User: The target is holo-[acyl-carrier-protein] synthase from Corynebacterium.

Target sequence: MQHNPASTAGSTPRFYIGVDLVHVPSFSEQLHQVGSRFASGVFSALETRVAKTKPETQRPAHLAGRWAAKEAFIKAWSQALYGRAPIIAPEELDWSEIEIRPDAHGRIQLGLRGRVHRALKECFGPNLPQPQLSISHDGDYAIAQCLLQLPE

Starting minibinder sequence: GERISLDELREQLRRYAERSGNARFAEYARRAFRKFAAEHRAATGRDDLPVELGVQFMDKMIIVQRYYRALQ

Folding the sequences together gives this model.
């Protein structure tokens, strides 16, 4: 048994944080531009269905929070890859694979699918704890935070 | 419906890339536009396109720019 006051966290952080802030009116303008396929390109079928359960006036803010959460996750992942090249080429990232899933009470979990899921496992192994999310809305803004914990 | 020239779309993208302040995205955007324009001309023989298709091209550029921004 080894008694060492220095921790494994002293040389490499075990937690990484991503944060993203979305200006809802600007996001709403983008969503409603005639001809746009932005929403269908970045939100999954589940996310689209959940948004449709919200009053129409609240849908832009709801989707802005989901978008902020996806961005926050990517930022946390990017920080955990400090000094390493991105795993997925920018034009190949499918943002719908970063899915925000509600429970029956509206609490959220991150659901990773497809190539994003596989790439995250390749980066950090199969025992990576579930990344944690929080979303908040106030006034004209939505903010999301993602906490990524590396495995032991 | 309303149409936009490929030259106007290129300038719109150039301004967006400039505002982003991201040189790597700007490089990507130039290559992506060149490919898009070449494919459009080959398919249609035209130097213009419906505005809606320009919007959809810009949507793709915005999505990619967000990834580049997250990597900074």
């Amino acid at each position: 048994m080894q008694h060492n006051p220095a921790s494994t966290a002293g040389s490499t952080p075990r937690f990484y944080i991503g944060v993203d802030l979305v200006h809802v009116p600007s996001f709403s303008e983008q969503l409603h531009q005639v001809g746009s396929r932005f929403a269908s390109g970045v939100f999954s079928a589940l996310e689209t269905r959940v948004a449709k359960t919200k009053p129409e006036t609240q849908r832009p803010a709801h989707l802005a929070g989901r978008w902020a959460a996806k961005e926050a996750f990517i930022k946390a992942w990017s920080q955990a890859l400090y000094g390493r090249a991105p795993i997925i080429a920018p034009e190949e990232l499918d943002w719908s694979e970063i899915e925000i899933r509600p429970d029956a009470h509206g609490r959220i979990q991150l659901g990773l699918r497809g190539r994003v899921h596989r790439a995250l496992k390749e980066c950090f192994g199969p025992n990576l704890p579930q990344p944690q999310l929080s979303i908040s809305h106030d006034g004209d803004y939505a903010i999301a935070q993602c906490l990524l914990q590396l495995p032991e | 419906g309303e149409r936009i020239s490929l030259d106007e779309l290129r300038e719109q993208l150039r301004r967006y890339a400039e505002r982003s302040g991201n040189a790597r995205f700007a490089e990507y955007a130039r290559r992506a536009f060149r490919k898009f324009a070449a494919e459009h001309r080959a398919a249609t023989g035209r130097d213009d396109l419906p505005v809606e298709l320009g919007v959809q091209f810009m949507d793709k550029m915005i999505i990619v720019q967000r990834y580049y921004r997250a990597l900074q």

Advisor: All the structures and effects on binding discussed here are model predictions, not laboratory measurements.

User: The first trial is V55H+Y68I, in the binder's third helix. V55 rests against target loop residues Q33 and S36, and Y68 against target P90. What happens?

Advisor: It ranks lower than the starting design, which remains the reference. H55 gains a hydrogen bond to the target's V34 backbone but loses S36, while I68 still touches P90. Histidine may be too bulky for this loop, though either edit could be responsible.

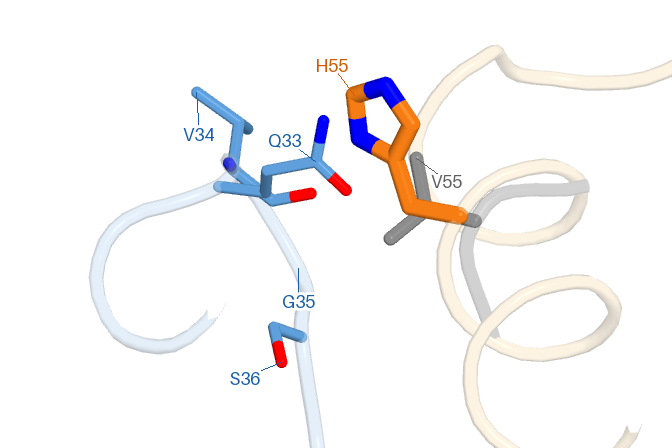
V55H beside target Q33, V34, G35 and S36, with the old side chain gray, the new one orange and target residues blue. Throughout, dashed lines are the polar contacts of just the one model drawn; the discussion ignores those that don't recur across predictions.

User: What about E52N+L71D, in the same helix? E52 touches target G35, and L71 touches target P86.

Advisor: Predicted binding is reduced. N52 only grazes G35, and D71 trades P86 for a hydrogen bond to target S78. Binder Y67 also loses some loop contacts, so the new bond probably cannot repay the lost packing.

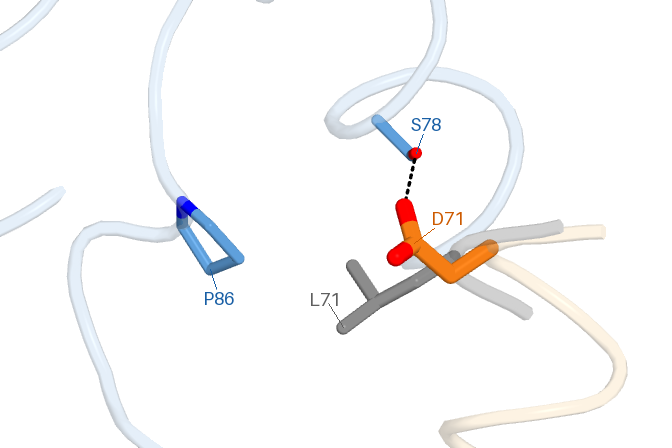
L71D with target S78 and P86.

User: Next is V55T+I63L. V55 lies against target Q33 and S36, and I63 against target F38 and V42.

Advisor: This pair is predicted to stabilize the complex and becomes the reference. T55 keeps valine's contacts and hydrogen-bonds to the target's V34 backbone. L63 extends to target W67 and W95, and the backbone of binder A70 and L71 bonds to target S78. Threonine adds a hydroxyl without bulk, and leucine seems to fill the hydrophobic patch better, but their contributions cannot be separated.

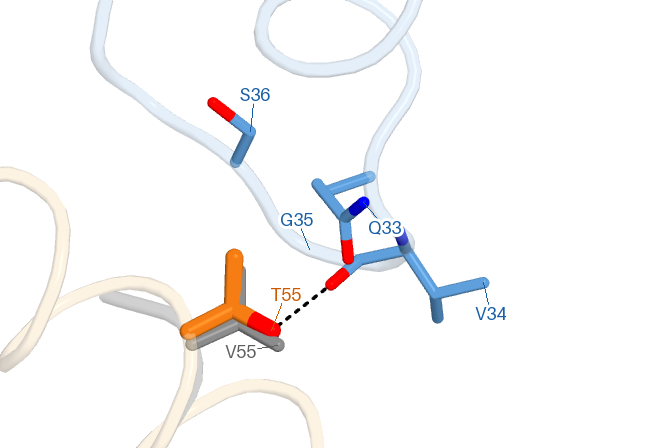
V55T with target Q33, V34, G35 and S36.

User: And D59L+L63I? D59, midway along the third helix, hydrogen-bonds to target S36 and the backbone of R37 and F38. L63 contacts target F38, V42, W67 and W95.

Advisor: It ranks far lower, with no reliable placement of the binder. Isoleucine was tolerated in the starting design, so suspicion falls on L59, whose side chain cannot accept hydrogen bonds.

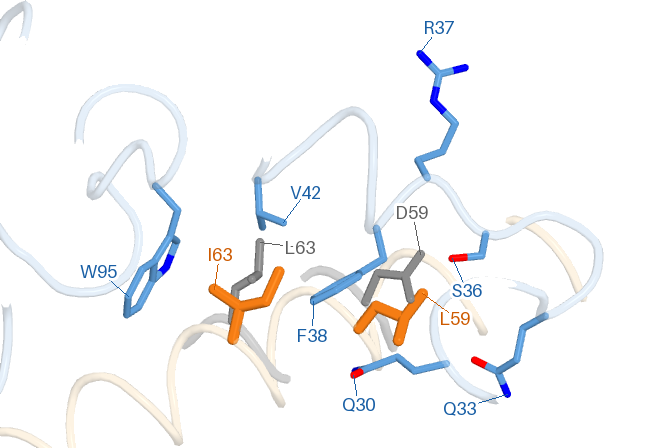
D59L and L63I near target S36, R37, F38, V42 and W95.

User: How does Y67L+R69K fare? Binder Y67 touches target I74, I88, A89, P90 and L93 and bonds to the I88 backbone. R69 forms salt bridges with target D20 and E71, close to K75.

Advisor: The pair is predicted to destabilize the complex. L67 reaches target W95 but loses I88 and A89, including the hydrogen bond, and K69 finds no lasting partner. Losing the aromatic side chain's hold on that loop is a plausible cause.

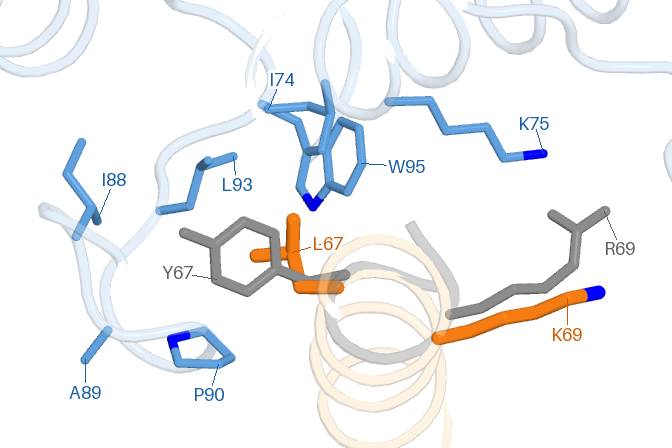
Y67L and R69K among target I74, K75, I88, A89, P90, L93 and W95.

User: Now A70V+L71F. A70 touches target I74, L71 touches target P86, and both backbones bond to target S78.

Advisor: Predicted binding is essentially unchanged, so the reference stays. V70 adds contact with target K75, while F71 keeps P86 but loses the S78 bond. Extra hydrophobic bulk at this end of the helix appears to bring little.

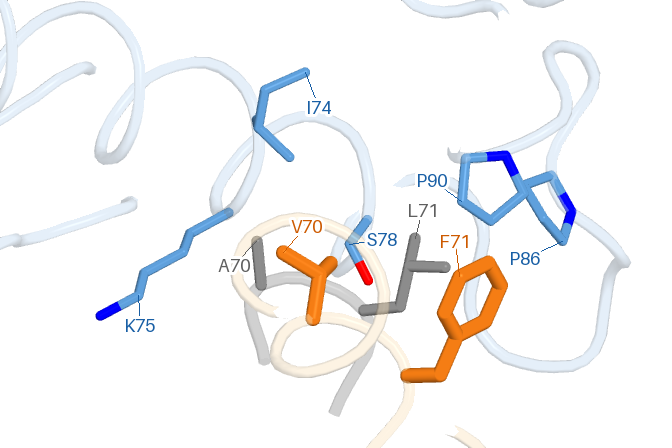
A70V and L71F with target I74, K75, S78 and P86.

User: What does R66L+Y68F do? R66 makes salt bridges with target D20 and E71 and lies against target W67. Y68 touches target P90.

Advisor: Predicted binding is sharply reduced. F68 keeps P90, but L66 retains only the tryptophan contact. Leaving the target's two carboxylates without this positive partner is the likelier cause.

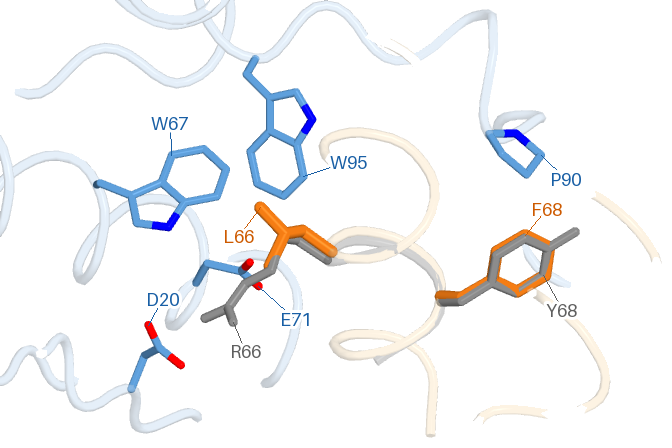
R66L and Y68F with target D20, W67, E71 and P90.

User: Then comes D59T+Y67L. D59 holds the target's S36 to F38 stretch, and Y67 lies between target I74 and the loop around I88.

Advisor: This ranks far below the reference. T59 bonds to the S36 backbone instead of those of R37 and F38, and L67 again loses the I88 bond. Binder E52 and T55 also loosen from the target. The drop exceeds that of Y67L+R69K, suggesting that threonine replaces aspartate poorly.

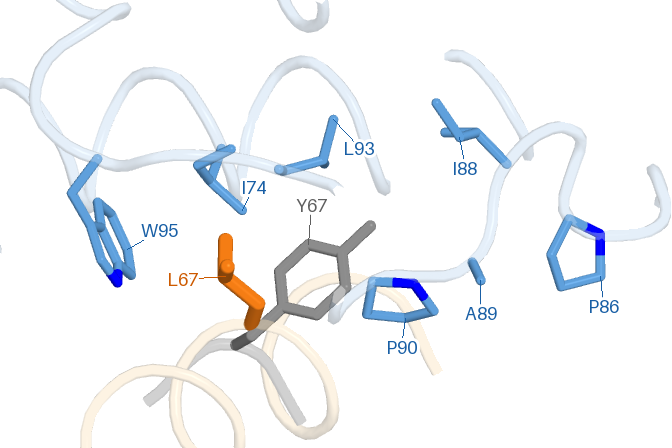
Y67L with target I74, I88, A89, P90, L93 and W95.

User: What about L63I+R66Y? L63 touches target F38, V42, W67 and W95, while R66 pairs with target D20 and E71.

Advisor: It ranks lower. I63 no longer reaches either tryptophan. Y66 lies against target F38, W67 and E71 but forms no salt bridges. The ring may offer partial compensation for the missing charge, though shallower packing at 63 could also cost.

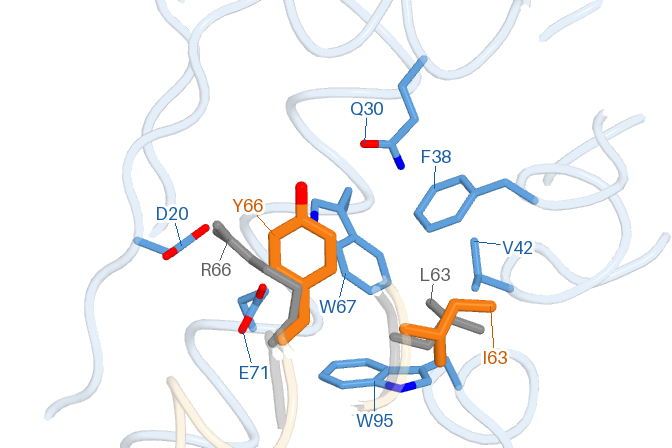
L63I and R66Y with target D20, F38, V42, W67, E71 and W95.

User: Next is D59R+A70S. D59 bonds to target S36, R37 and F38, and A70 sits against target I74 with a backbone bond to S78.

Advisor: The edits are predicted to destabilize the complex severely, and the binder's position becomes uncertain. Arginine is long, positive and ill suited to accepting bonds from backbone NH groups, so it probably matters more than the small change at 70.

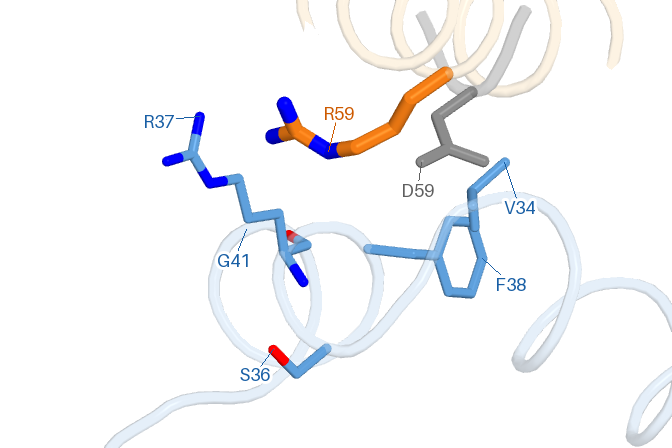
D59R near target S36, R37 and F38.

User: And Y67W+L71M? Y67 spans target I74, I88, A89, P90 and L93. L71 touches target P86 and bonds through its backbone to S78.

Advisor: Predicted binding is improved, making this the reference. Binder W67 keeps the I88 backbone bond and gains P86, although it gives up packing against I74 and I88. M71 rests against S78. The broad indole may suit this proline-rich loop while still donating a hydrogen bond, but methionine could share the credit.

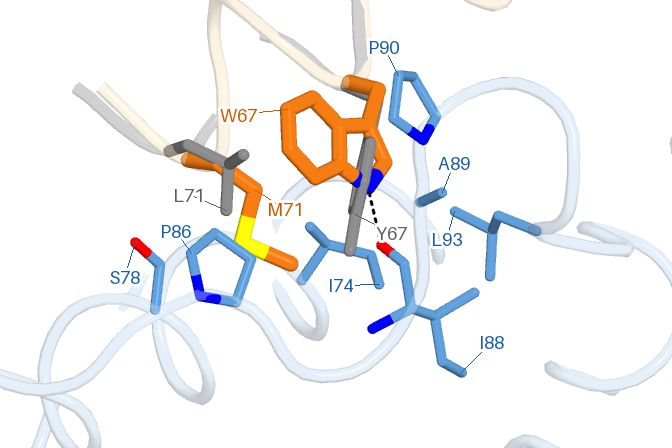
Y67W and L71M with target I74, S78, P86, I88, A89, P90 and L93.

User: How about D59F+R66M? D59 still bonds to target S36, R37 and F38. R66 now touches target W67 and W95 and forms a salt bridge with E71.

Advisor: It ranks far lower, and no dependable bound arrangement emerges. Both charged side chains become hydrophobic, which presumably removes two polar anchors at once.

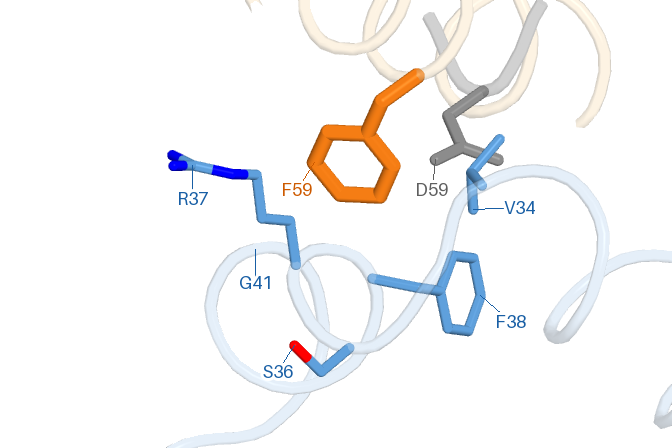
D59F near target S36, R37 and F38.

User: What happens with D59N+Y68Q? D59 has that same hydrogen-bond network, and Y68 lies against target P90.

Advisor: Predicted binding is greatly reduced. N59 keeps the S36 bond but loses those to the R37 and F38 backbone, and Q68 makes no consistent contact. Asparagine matches aspartate's size, so the charge and second acceptor oxygen probably matter, although losing P90 may contribute.

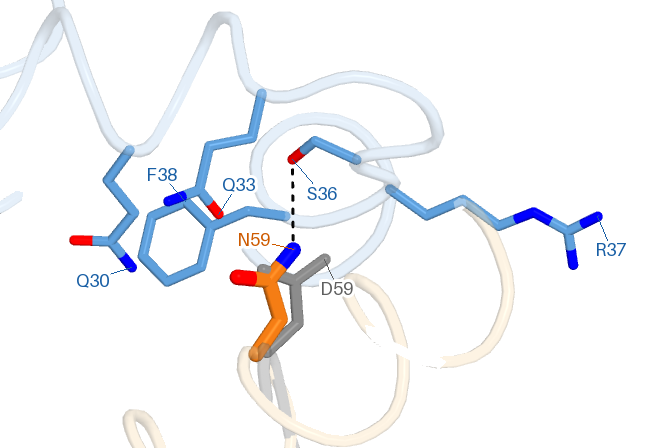
D59N with target S36, R37 and F38.

User: Now R69M+M71Q. R69 forms a salt bridge with target D20 but sits near the positive K75. M71 touches target S78.

Advisor: This ranks higher and is carried forward as the reference. Q71 hydrogen-bonds to S78, while M69 has no persistent target contact. The new bond may help, as may removing a positive charge near K75, though binder R66 now lies close to that lysine. The salt bridge from 69 appears dispensable.

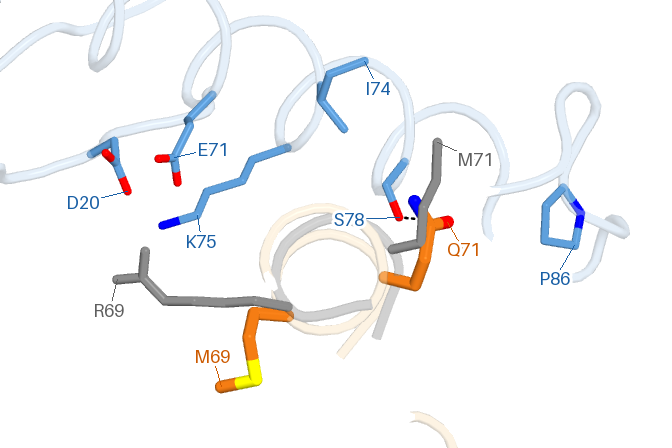
R69M and M71Q with target D20, E71, K75 and S78.

User: And Q56F+D59P? Q56 bonds to the target's G35 backbone and touches R37, one helical turn from D59 and its bonds to S36, R37 and F38.

Advisor: A large destabilization of the complex is predicted, with no trustworthy binding geometry. Neither new side chain can make those hydrogen bonds, and proline may also distort the helix.

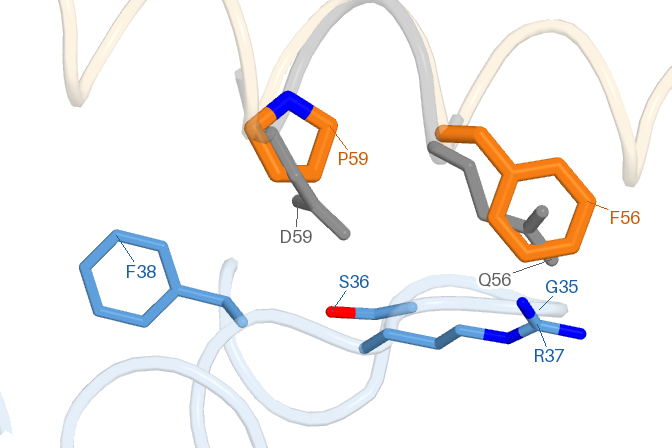
Q56F and D59P, laid onto the earlier design's pose, with target G35, S36, R37 and F38.

User: What about Y28K+L63R? Y28, in the binder's second helix, just brushes target P90 and E91. L63 sits among target F38, V42, W67 and W95.

Advisor: Predicted binding is reduced. K28 gains a salt bridge with E91, but R63 loses target W67. Placing a charge in that hydrophobic patch probably costs more than the peripheral salt bridge returns.

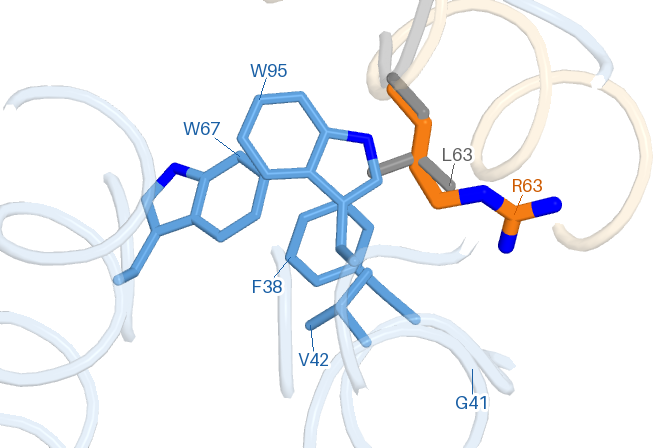
L63R with target F38, V42, W67 and W95.

User: How does Y28F+Q71K do? Y28 has only slight contact with target P90 and E91, and Q71 hydrogen-bonds to target S78.

Advisor: It ranks below the reference. F28 settles against E91, and K71 touches S78 without bonding to it. The lost bond may explain this, but the edits' effects are not separated.

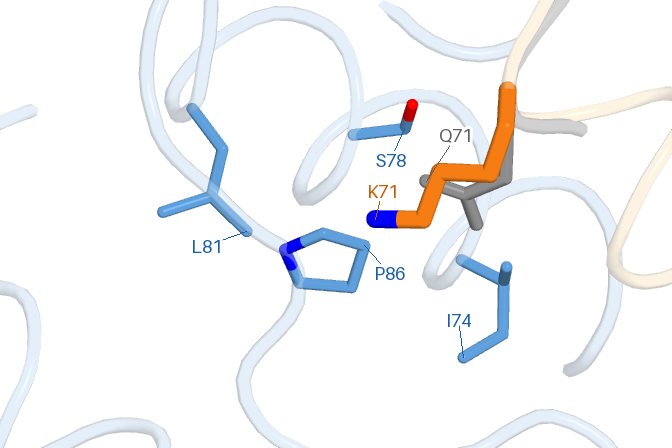
Q71K with target I74, S78 and P86.

User: And Y28F+D59P? Y28 skims target P90 and E91, while D59 bonds to target S36, R37 and F38.

Advisor: Predicted binding is drastically reduced. F28 again meets E91, but P59 touches only target V34, and binder E52 and T55 lose loop contacts. Y28F+Q71K fell less, which points to the loss of aspartate, perhaps compounded by helix strain.

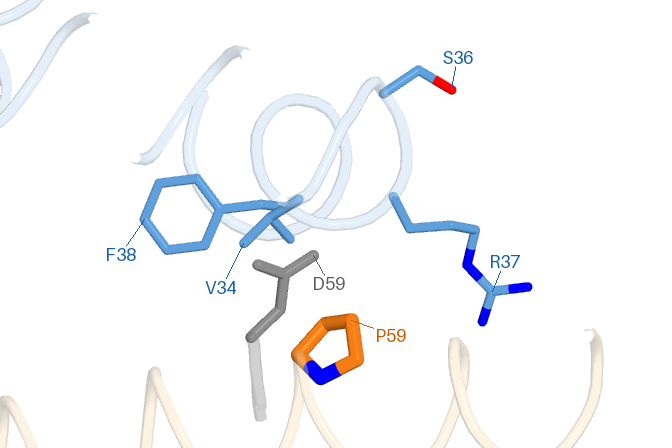
D59P with target V34, S36, R37 and F38.

User: Which design is best overall?

Advisor: The reference established by R69M+M71Q. Relative to the start it carries V55T+I63L+Y67W+R69M+L71Q, ranks far higher and has a confidently predicted interface.

Final sequence: GERISLDELREQLRRYAERSGNARFAEYARRAFRKFAAEHRAATGRDDLPVELGTQFMDKMILVQRWYMAQQ

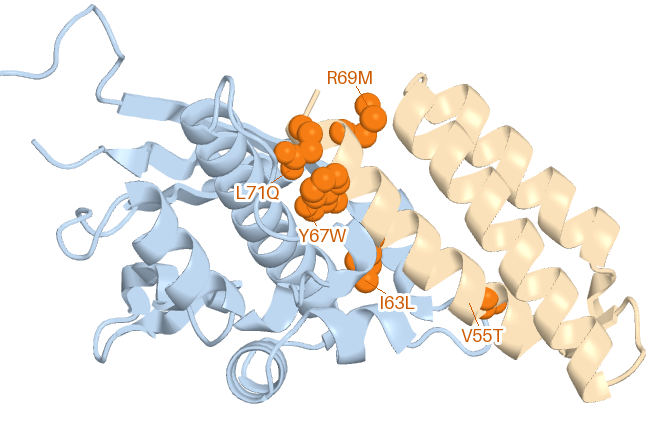
The final complex, with the target pale blue, the binder pale orange and side chains that differ from the start as orange spheres.

User: What does this target want from a binder?

Advisor: The predictions favor one helix combining polar anchors with hydrophobic packing. The clearest preference is aspartate at binder position 59, bonding to target S36 and the R37 and F38 backbone. Every trial replacing it ranks far lower, although each includes another edit. Binder T55 and Q56 add bonds to the neighboring loop backbone, and arginine at 66 pairs with target D20 and E71.

The favored packing comes from leucine at 63, against target F38, V42, W67 and W95, and tryptophan at 67, against P86, A89 and P90 with a bond to the I88 backbone. Binder Y68 also covers P90. At the helix end, alanine suffices at 70, neutral glutamine at 71 suits target S78, and 69 needs no charge.

The predictions argue against replacing D59 or R66 and, more tentatively, against histidine at 55, leucine at 67, or a charged side chain at 63 or 71.